Nanobody variants against a DUF4198 domain-containing protein

The target is a DUF4198 domain-containing protein from Acidobacteriota: MIKRCLLLLSFVTLAAASNFHIDLYQPTIVNGTTLKPGEARLELKENKAVLKQGKTTVEALVKVENAREKFPYTTVGYKEANHQIKDICLAGTTTRLVFE

The starting binder is a nanobody, numbered sequentially along its chain: QVQLQESGGGLVQAGGSLRLSCAASGNIIRVLIGGWYRQAPGKEREFVASIARDGTAVYADSVKGRFTISRDNAKNTVYLQMNSLKPEDTAVYYCAVDVYYSGSGSPPQLYWGQGTQVTVSS

The two are predicted to dock like this:
């Protein structure tokens, strides 16, 4: 009983969104949608990244990786050919989000 | 580790043209995305243009049709051809590049040039 209640509280806590402010310095394609350079908000829900910029919302599946050290600043990485996002390293966390 | 050499700025009359260059050197394998930003006095830095490795280019609305971004991948160099220049284009222009390192795990990093002044007189 008590462990199940604690697990439910933990699940509710894990289901609560983690919100991050991201500065995009390049046009950035996420799941077929292009985000403009500028501020965006990232909400992480388990293995789904929700990116919001103005009236634009895009969702993408991500693999969550954990670095050994906290990232000192947020970085956005790109794939080889185009403006498609590869990953995000989140400032002040050990969290790296790998897209697609 | 990565150095960006910007050139091509200067003073030009309205309606004139300038070509900016940004050469990346150091321990990089290739430039993934090259871009140009500008900052006028008292204003925030703003996006001008960006070009991906496949040649896909994106422009700010204020420069579409007047500016052309291009790249020479063999030289790790990005160019901005600026035509039909207006006094409103007066700013310090910064090159910004995302670079690729071979191997796993290293995130690409955005590198900035020192800036080059573009002044468009009436």
């Amino acid at each position: 009983m008590i462990k199940r209640c604690l697990l439910l509280l933990s699940f509710v806590t894990l289901a609560a969104a983690s919100n991050f402010h991201i500065d995009l310095y390049q046009p950035t394609i996420v799941n077929g949608t292009t985000l403009k350079p500028g501020e965006a908000r990232l909400e992480l829900k388990e293995n789904k990244a929700v990116l919001k910029q103005g009236k634009t919302t895009v969702e993408a599946l991500v693999k969550v990786e954990n670095a050994r050290e906290k990232f000192p600043y947020t970085t956005v990485g790109y794939k080889e050919a185009n403006h498609q996002i590869k990953d995000i390293c989140l400032a002040g966390t050990t969290t790296r989000l790998v897209f697609e | 580790q990565v150095q960006l050499q910007e050139s091509g700025g200067g003073l030009v009359q309205a309606g004139g043209s300038l070509r900016l260059s940004c050469a990346a050197s150091g321990n990089i394998i290739r430039v993934l995305i090259g871009g140009w930003y500008r900052q006028a006095p008292g204003k925030e830095r703003e996006f001008v243009a960006s070009i991906a490795r496949d040649g896909t280019a994106v422009y700010a609305d204020s420069v579409k049709g007047r500016f052309t971004i291009s790249r020479d991948n063999a030289k790790n160099t990005v160019y901005l051809q600026m035509n039909s220049l207006k006094p409103e284009d007066t700013a310090v222009y910064y090159c910004a590049v995302d670079v690729y390192y071979s191997g796993s795990g290293s995130p690409p990093q955005l590198y900035w040039g020192q800036g080059t002044q573009v002044t468009v007189s009436s």

All structures and binding outcomes here are computed predictions rather than measurements.

Problem: In the binder's CDR2, Asp54 rests against target Ala81 and Asn82, sharing a backbone hydrogen bond with Ala81. Does Asp54Tyr leave predicted affinity intact?

Solution: No, predicted affinity drops sharply from that of the incumbent, so far the starting design. No reliable binding pose emerges. The large ring may crowd this close approach between two loops.

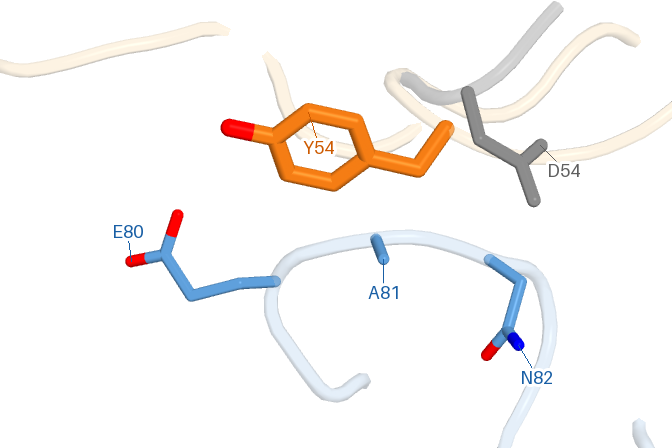
Asp54Tyr near target Glu80, Ala81 and Asn82, with the old side chain gray, the new one orange and target residues blue. Here and below, any dashes link polar atoms that lie close in one sampled model; the discussion ignores those that don't recur across predictions.

Problem: Binder Arg53, also in CDR2, forms a salt bridge with target Glu80 and meets Ala81 through packing and a backbone hydrogen bond. How does predicted affinity change with Arg53Ser?

Solution: Predicted affinity falls, and the variant's placement is uncertain. Serine is probably too short to replace arginine's contacts.

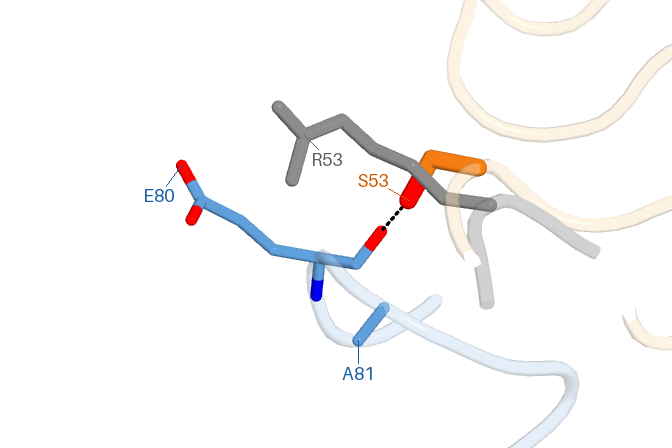
Arg53Ser beside target Glu80 and Ala81.

Problem: Arg53Gln puts a neutral amide in place of the binder's salt bridge to target Glu80. Predicted gain, loss or no change?

Solution: A predicted loss. Gln53 only grazes target Glu80 and Ala81, and binder Asp54 loses its packing against Asn82. Glutamine seems to offer neither the charge nor enough contact surface to compensate.

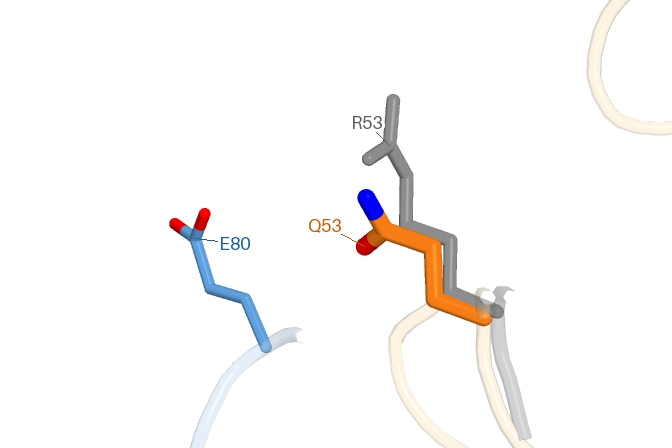
Arg53Gln beside target Glu80.

Problem: Binder Gly35 in CDR1 has no consistent target contact, and Thr56 in CDR2 just brushes target His83. How does Gly35Arg + Thr56Val alter the modelled interaction?

Solution: The modelled interaction is greatly diminished, with no dependable pose. Arginine may not fit where glycine sat, but the two swaps cannot be judged separately.

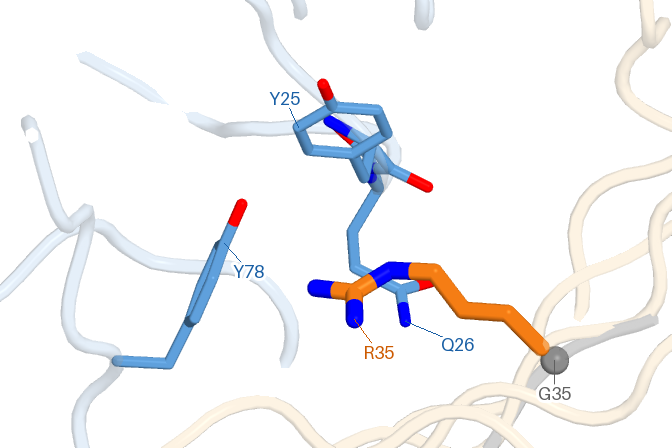
Gly35Arg near target Tyr25, Gln26 and Tyr78.

Problem: Asp54Ser shortens the binder residue lying against target Ala81 and Asn82. Does it bring stronger predicted binding than the incumbent's?

Solution: No, predicted binding weakens, and the pose is unresolved. Since small serine and large tyrosine both do worse, aspartate's particular shape or charge probably matters.

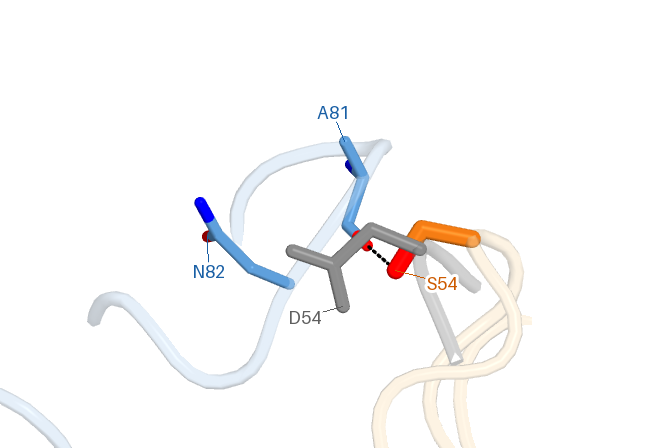
Asp54Ser beside target Ala81 and Asn82.

Problem: Binder Ile33 in CDR1 nestles against target Gln26, Tyr78 and His83. Does Ile33Ala compromise predicted binding?

Solution: Yes, predicted binding suffers severely, and no trustworthy pose remains. A lone methyl group likely leaves a gap where isoleucine joins three target residues.

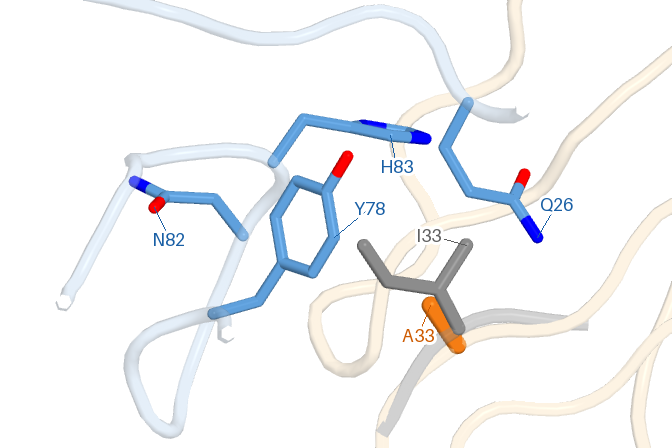
Ile33Ala among target Gln26, Tyr78, Asn82 and His83.

Problem: Binder Ala52 in CDR2 sits against target Asn82 and His83. Does predicted affinity survive Ala52Val intact?

Solution: No, predicted affinity drops steeply, and the variant finds no clear placement. The space may be too tight for two extra methyl groups.

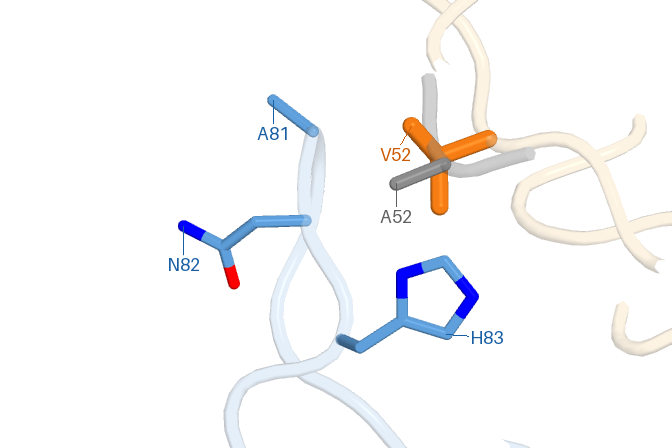
Ala52Val beside target Ala81, Asn82 and His83.

Problem: In the binder's CDR3, Asp98 hydrogen-bonds to target Gln26 and touches Tyr78, while Leu110 leans on target Tyr25. Describe the change in predicted affinity from Asp98Leu + Leu110Val.

Solution: Predicted affinity falls a long way, without a reliable pose. Removing the carboxylate, shortening the side chain against Tyr25, or both could be responsible.

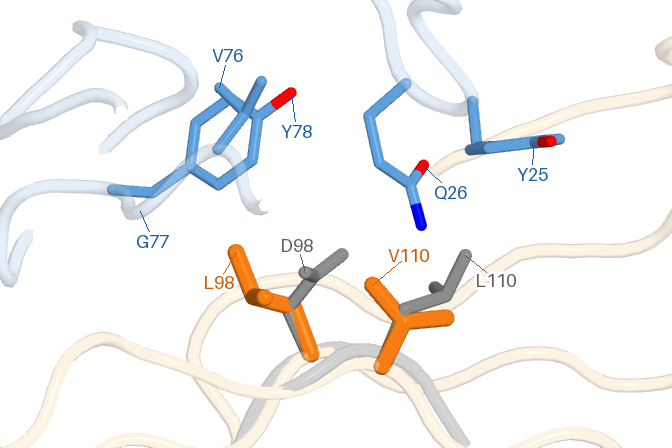
Asp98Leu + Leu110Val near target Tyr25, Gln26 and Tyr78.

Problem: Binder Val58 in CDR2 lies against target Pro27, and Tyr100 in CDR3 skims target Glu80. Predicted gain, loss or no change from Val58Arg + Tyr100Glu?

Solution: A large predicted loss, with the pose in doubt. One swap puts charge at a nonpolar contact and the other puts an acid near an acid, so either could be at fault.

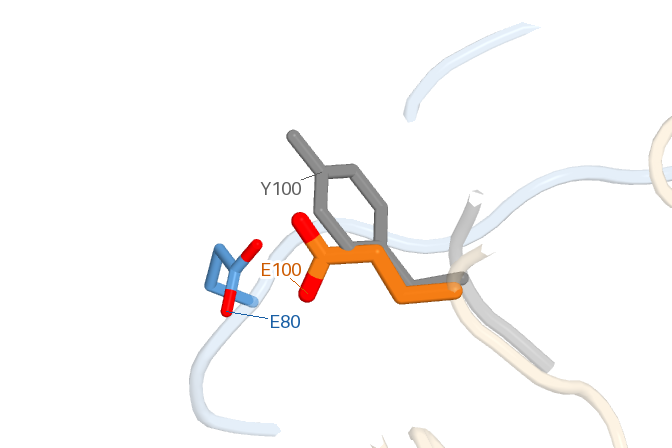
Tyr100Glu near target Glu80.

Problem: Arg53Ile makes the binder's contact with target Glu80 and Ala81 branched and nonpolar. State how it alters the modelled interaction.

Solution: The modelled interaction is much diminished, and no convincing pose appears. Isoleucine gives up the salt bridge and may lack the reach or shape to pack there instead.

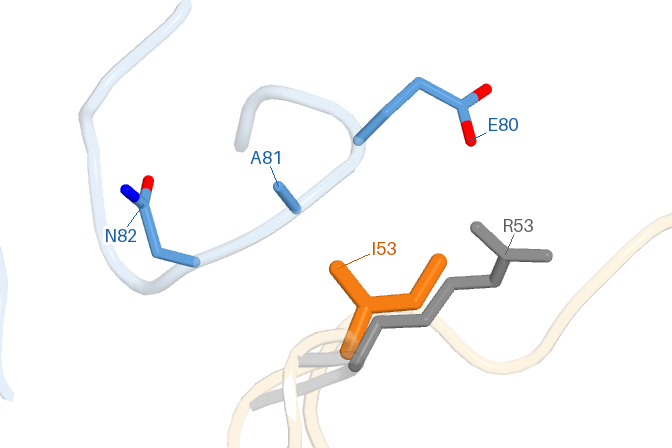
Arg53Ile near target Glu80, Ala81 and Asn82.

Problem: Ala52Asp adds a carboxylate where the binder's methyl group meets target Asn82 and His83. Does stronger predicted binding result?

Solution: No, predicted binding weakens greatly, and the placement is unreliable. Polar and nonpolar replacements both fare badly, suggesting that size is the limit.

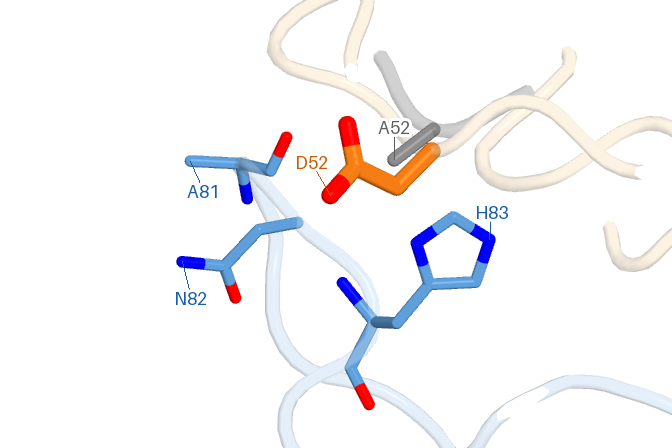
Ala52Asp beside target Ala81, Asn82 and His83.

Problem: Binder Ile33 contacts target Gln26, Tyr78 and His83, and binder Arg53 pairs with Glu80. Does Ile33Tyr + Arg53His compromise predicted binding?

Solution: Yes, predicted binding is heavily compromised, with no settled pose. Tyrosine may overfill isoleucine's space, and mostly neutral histidine is unlikely to keep the salt bridge, but neither effect is isolated.

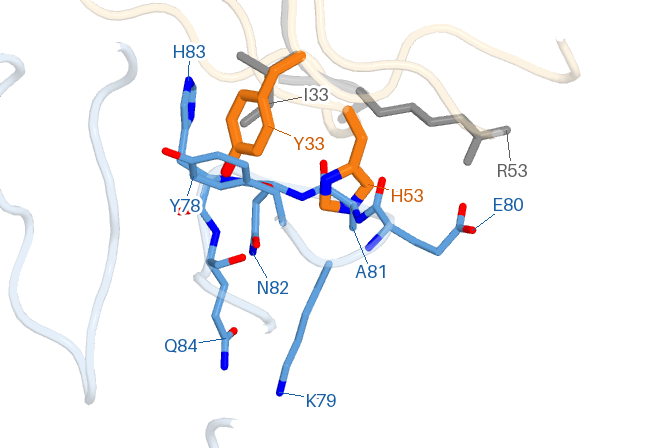
Ile33Tyr + Arg53His along the target stretch from Tyr78 to Gln84.

Problem: Binder Arg30 in CDR1 also forms a salt bridge with target Glu80. Does Arg30Glu leave predicted affinity intact?

Solution: No, predicted affinity plunges, and the pose becomes uncertain. Reversing the charge probably turns attraction into repulsion.

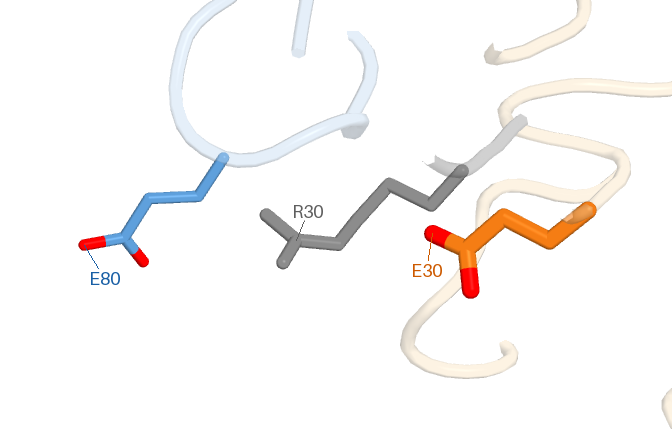
Arg30Glu beside target Glu80.

Problem: Arg53Tyr places an aromatic ring where the binder's arginine meets target Glu80 and Ala81. Describe the change in predicted affinity.

Solution: Predicted affinity rises, and this variant becomes the incumbent. Tyr53 packs against target Glu80. Binder Asp54 shifts its backbone hydrogen bond from Ala81 to Glu80 and trades packing on Asn82 for a hydrogen bond to that residue's backbone. Binder Thr56 now rests on Asn82. The broad ring seems to offset the lost salt bridge, as the smaller replacements do not, while reseating CDR2.

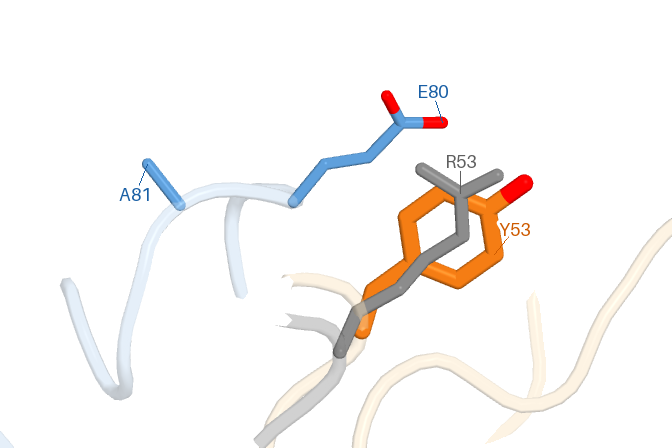
Arg53Tyr beside target Glu80 and Ala81.

Problem: The incumbent's Tyr53 lies against target Glu80. Predicted gain, loss or no change from Tyr53Asn?

Solution: A large predicted loss. Asn53 hydrogen-bonds to the backbone of target Glu80, but binder Asp54 loses its bonds to Glu80 and Asn82, and binder Thr56 leaves Asn82. The ring apparently supports its neighbors in a way that one new hydrogen bond cannot.

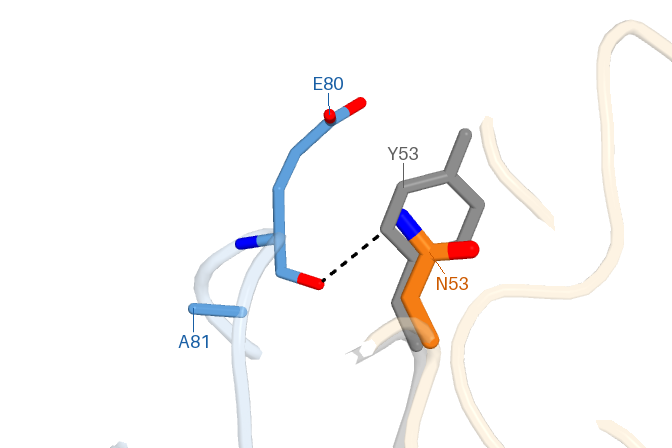
Tyr53Asn beside target Glu80 and Ala81.

Problem: Binder Leu32 in CDR1 touches target Glu80. How does Leu32Ile alter the modelled interaction?

Solution: The modelled interaction is enhanced, making this the new incumbent, with Tyr53 retained. Ile32 keeps the Glu80 contact and adds one with target Tyr78. Branching closer to the backbone likely brings nonpolar surface against that ring.

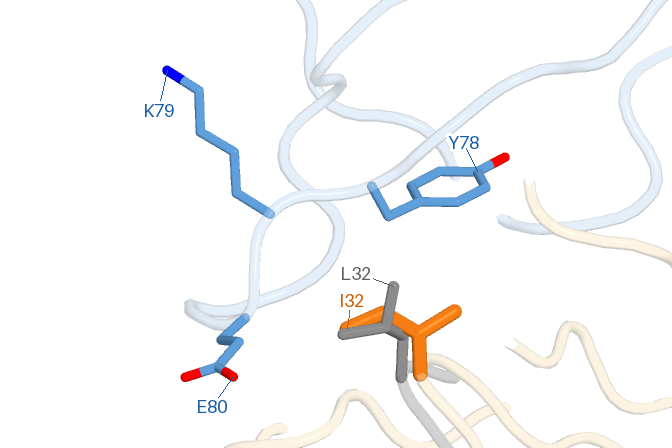
Leu32Ile beside target Tyr78, Lys79 and Glu80.

Problem: Binder Ile33 packs against target Gln26, Tyr78 and His83, and Pro108 in CDR3 against target Val76 and Gly77. Does Ile33Leu + Pro108Ser bring stronger predicted binding than the incumbent's?

Solution: No, predicted binding is far weaker. Leu33 keeps the same partners, and Ser108 hydrogen-bonds to target Asp87 in place of proline's packing. Binder Ser50 loses its contacts with target Gln26 and Pro27, and binder Pro107 leaves target Thr75. A looser CDR3 or leucine's different shape could each explain the result.

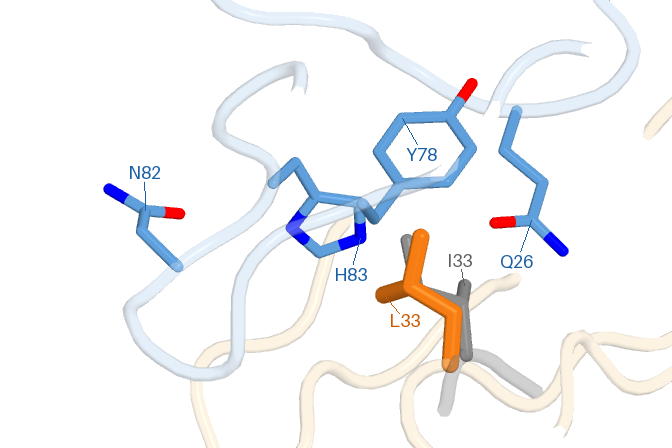
Ile33Leu among target Gln26, Tyr78, Asn82 and His83.

Problem: In the incumbent, Val58 touches target Pro27 and His83. Does Val58Ile compromise predicted binding?

Solution: No, predicted binding roughly matches the incumbent's, and Val58 stays. Ile58 meets the same two residues, and the backbone of binder Ala96 gains a hydrogen bond to target Gln26. The site seems to tolerate an extra carbon without rewarding it.

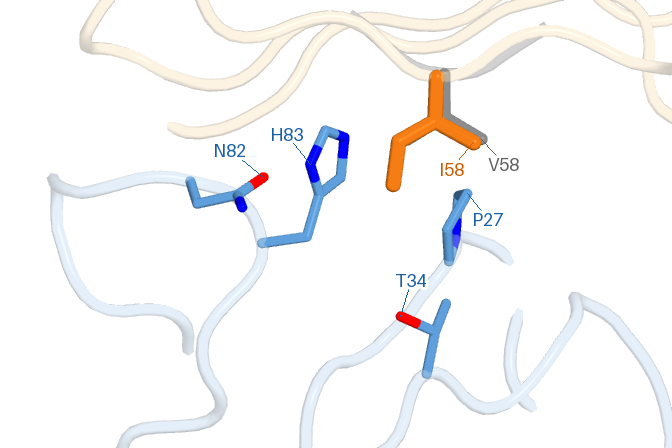
Val58Ile near target Pro27, Thr34, Asn82 and His83.

Problem: In the binder's CDR3, Ala96 grazes target Gln26 and Asp98 hydrogen-bonds to it. Does Ala96Val + Asp98Glu leave predicted affinity intact?

Solution: Predicted affinity actually increases, and both swaps are kept. Val96 still only grazes Gln26, while Glu98 gives up the hydrogen bond and lies against target Tyr78. The binder's framework Tyr37 gains packing on target Tyr25. Closer packing against these two rings may help, but neither swap can claim the credit alone.

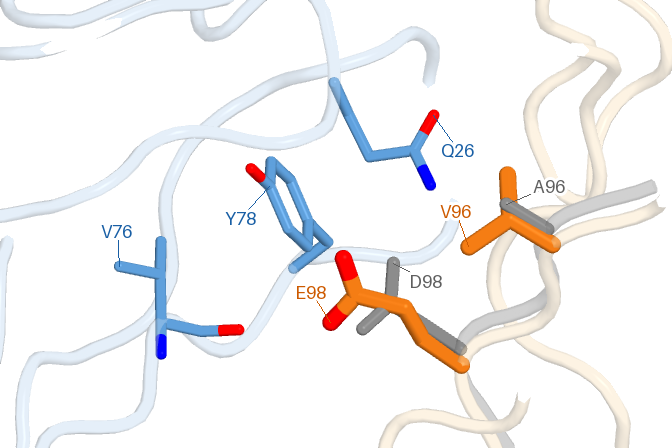
Ala96Val + Asp98Glu near target Gln26, Val76 and Tyr78.

The best design overall carries Leu32Ile + Arg53Tyr + Ala96Val + Asp98Glu and is predicted to bind far better than the start, with a confidently modelled interface: QVQLQESGGGLVQAGGSLRLSCAASGNIIRVIIGGWYRQAPGKEREFVASIAYDGTAVYADSVKGRFTISRDNAKNTVYLQMNSLKPEDTAVYYCVVEVYYSGSGSPPQLYWGQGTQVTVSS

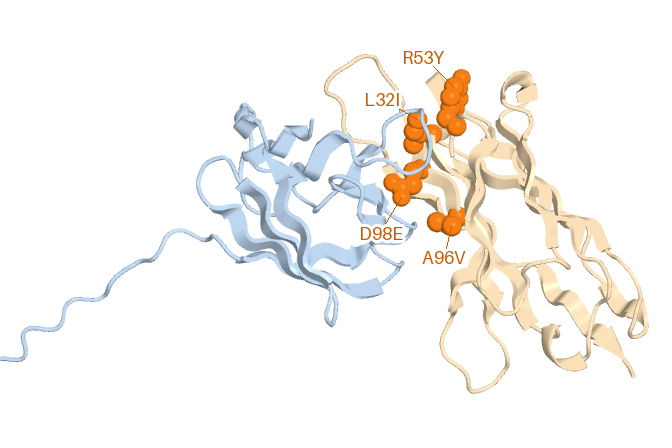
The final complex, with the target pale blue, the binder pale orange and the changed side chains as orange spheres.

Along the target loop from Glu80 to His83, the predictions favor a positive charge at binder position 30, a broad aromatic ring at 53, a small alanine at 52 and aspartate at 54. Around target Gln26, Tyr78 and His83, they favor isoleucine at binder positions 32 and 33, with valine at 96 and glutamate at 98 supported only as a pair. Valine or isoleucine at binder position 58 suits target Pro27.

The modelled interface also draws on binder Tyr37, Leu110 and Trp112 against target Tyr25, binder Phe47 against Pro27 and Pro37, binder Ser50 bonding to Gln26 and His83, and binder Pro107 and Pro108 along the target strand around Thr75 and Gly77. None of these is varied alone.

The predictions argue against an acid at binder position 30, shrinking 33 to alanine, enlarging 52, serine or tyrosine at 54, and small polar or branched side chains at 53. Overall, they favor closely fitted packing, whose loss a single new hydrogen bond does not repay in these variants.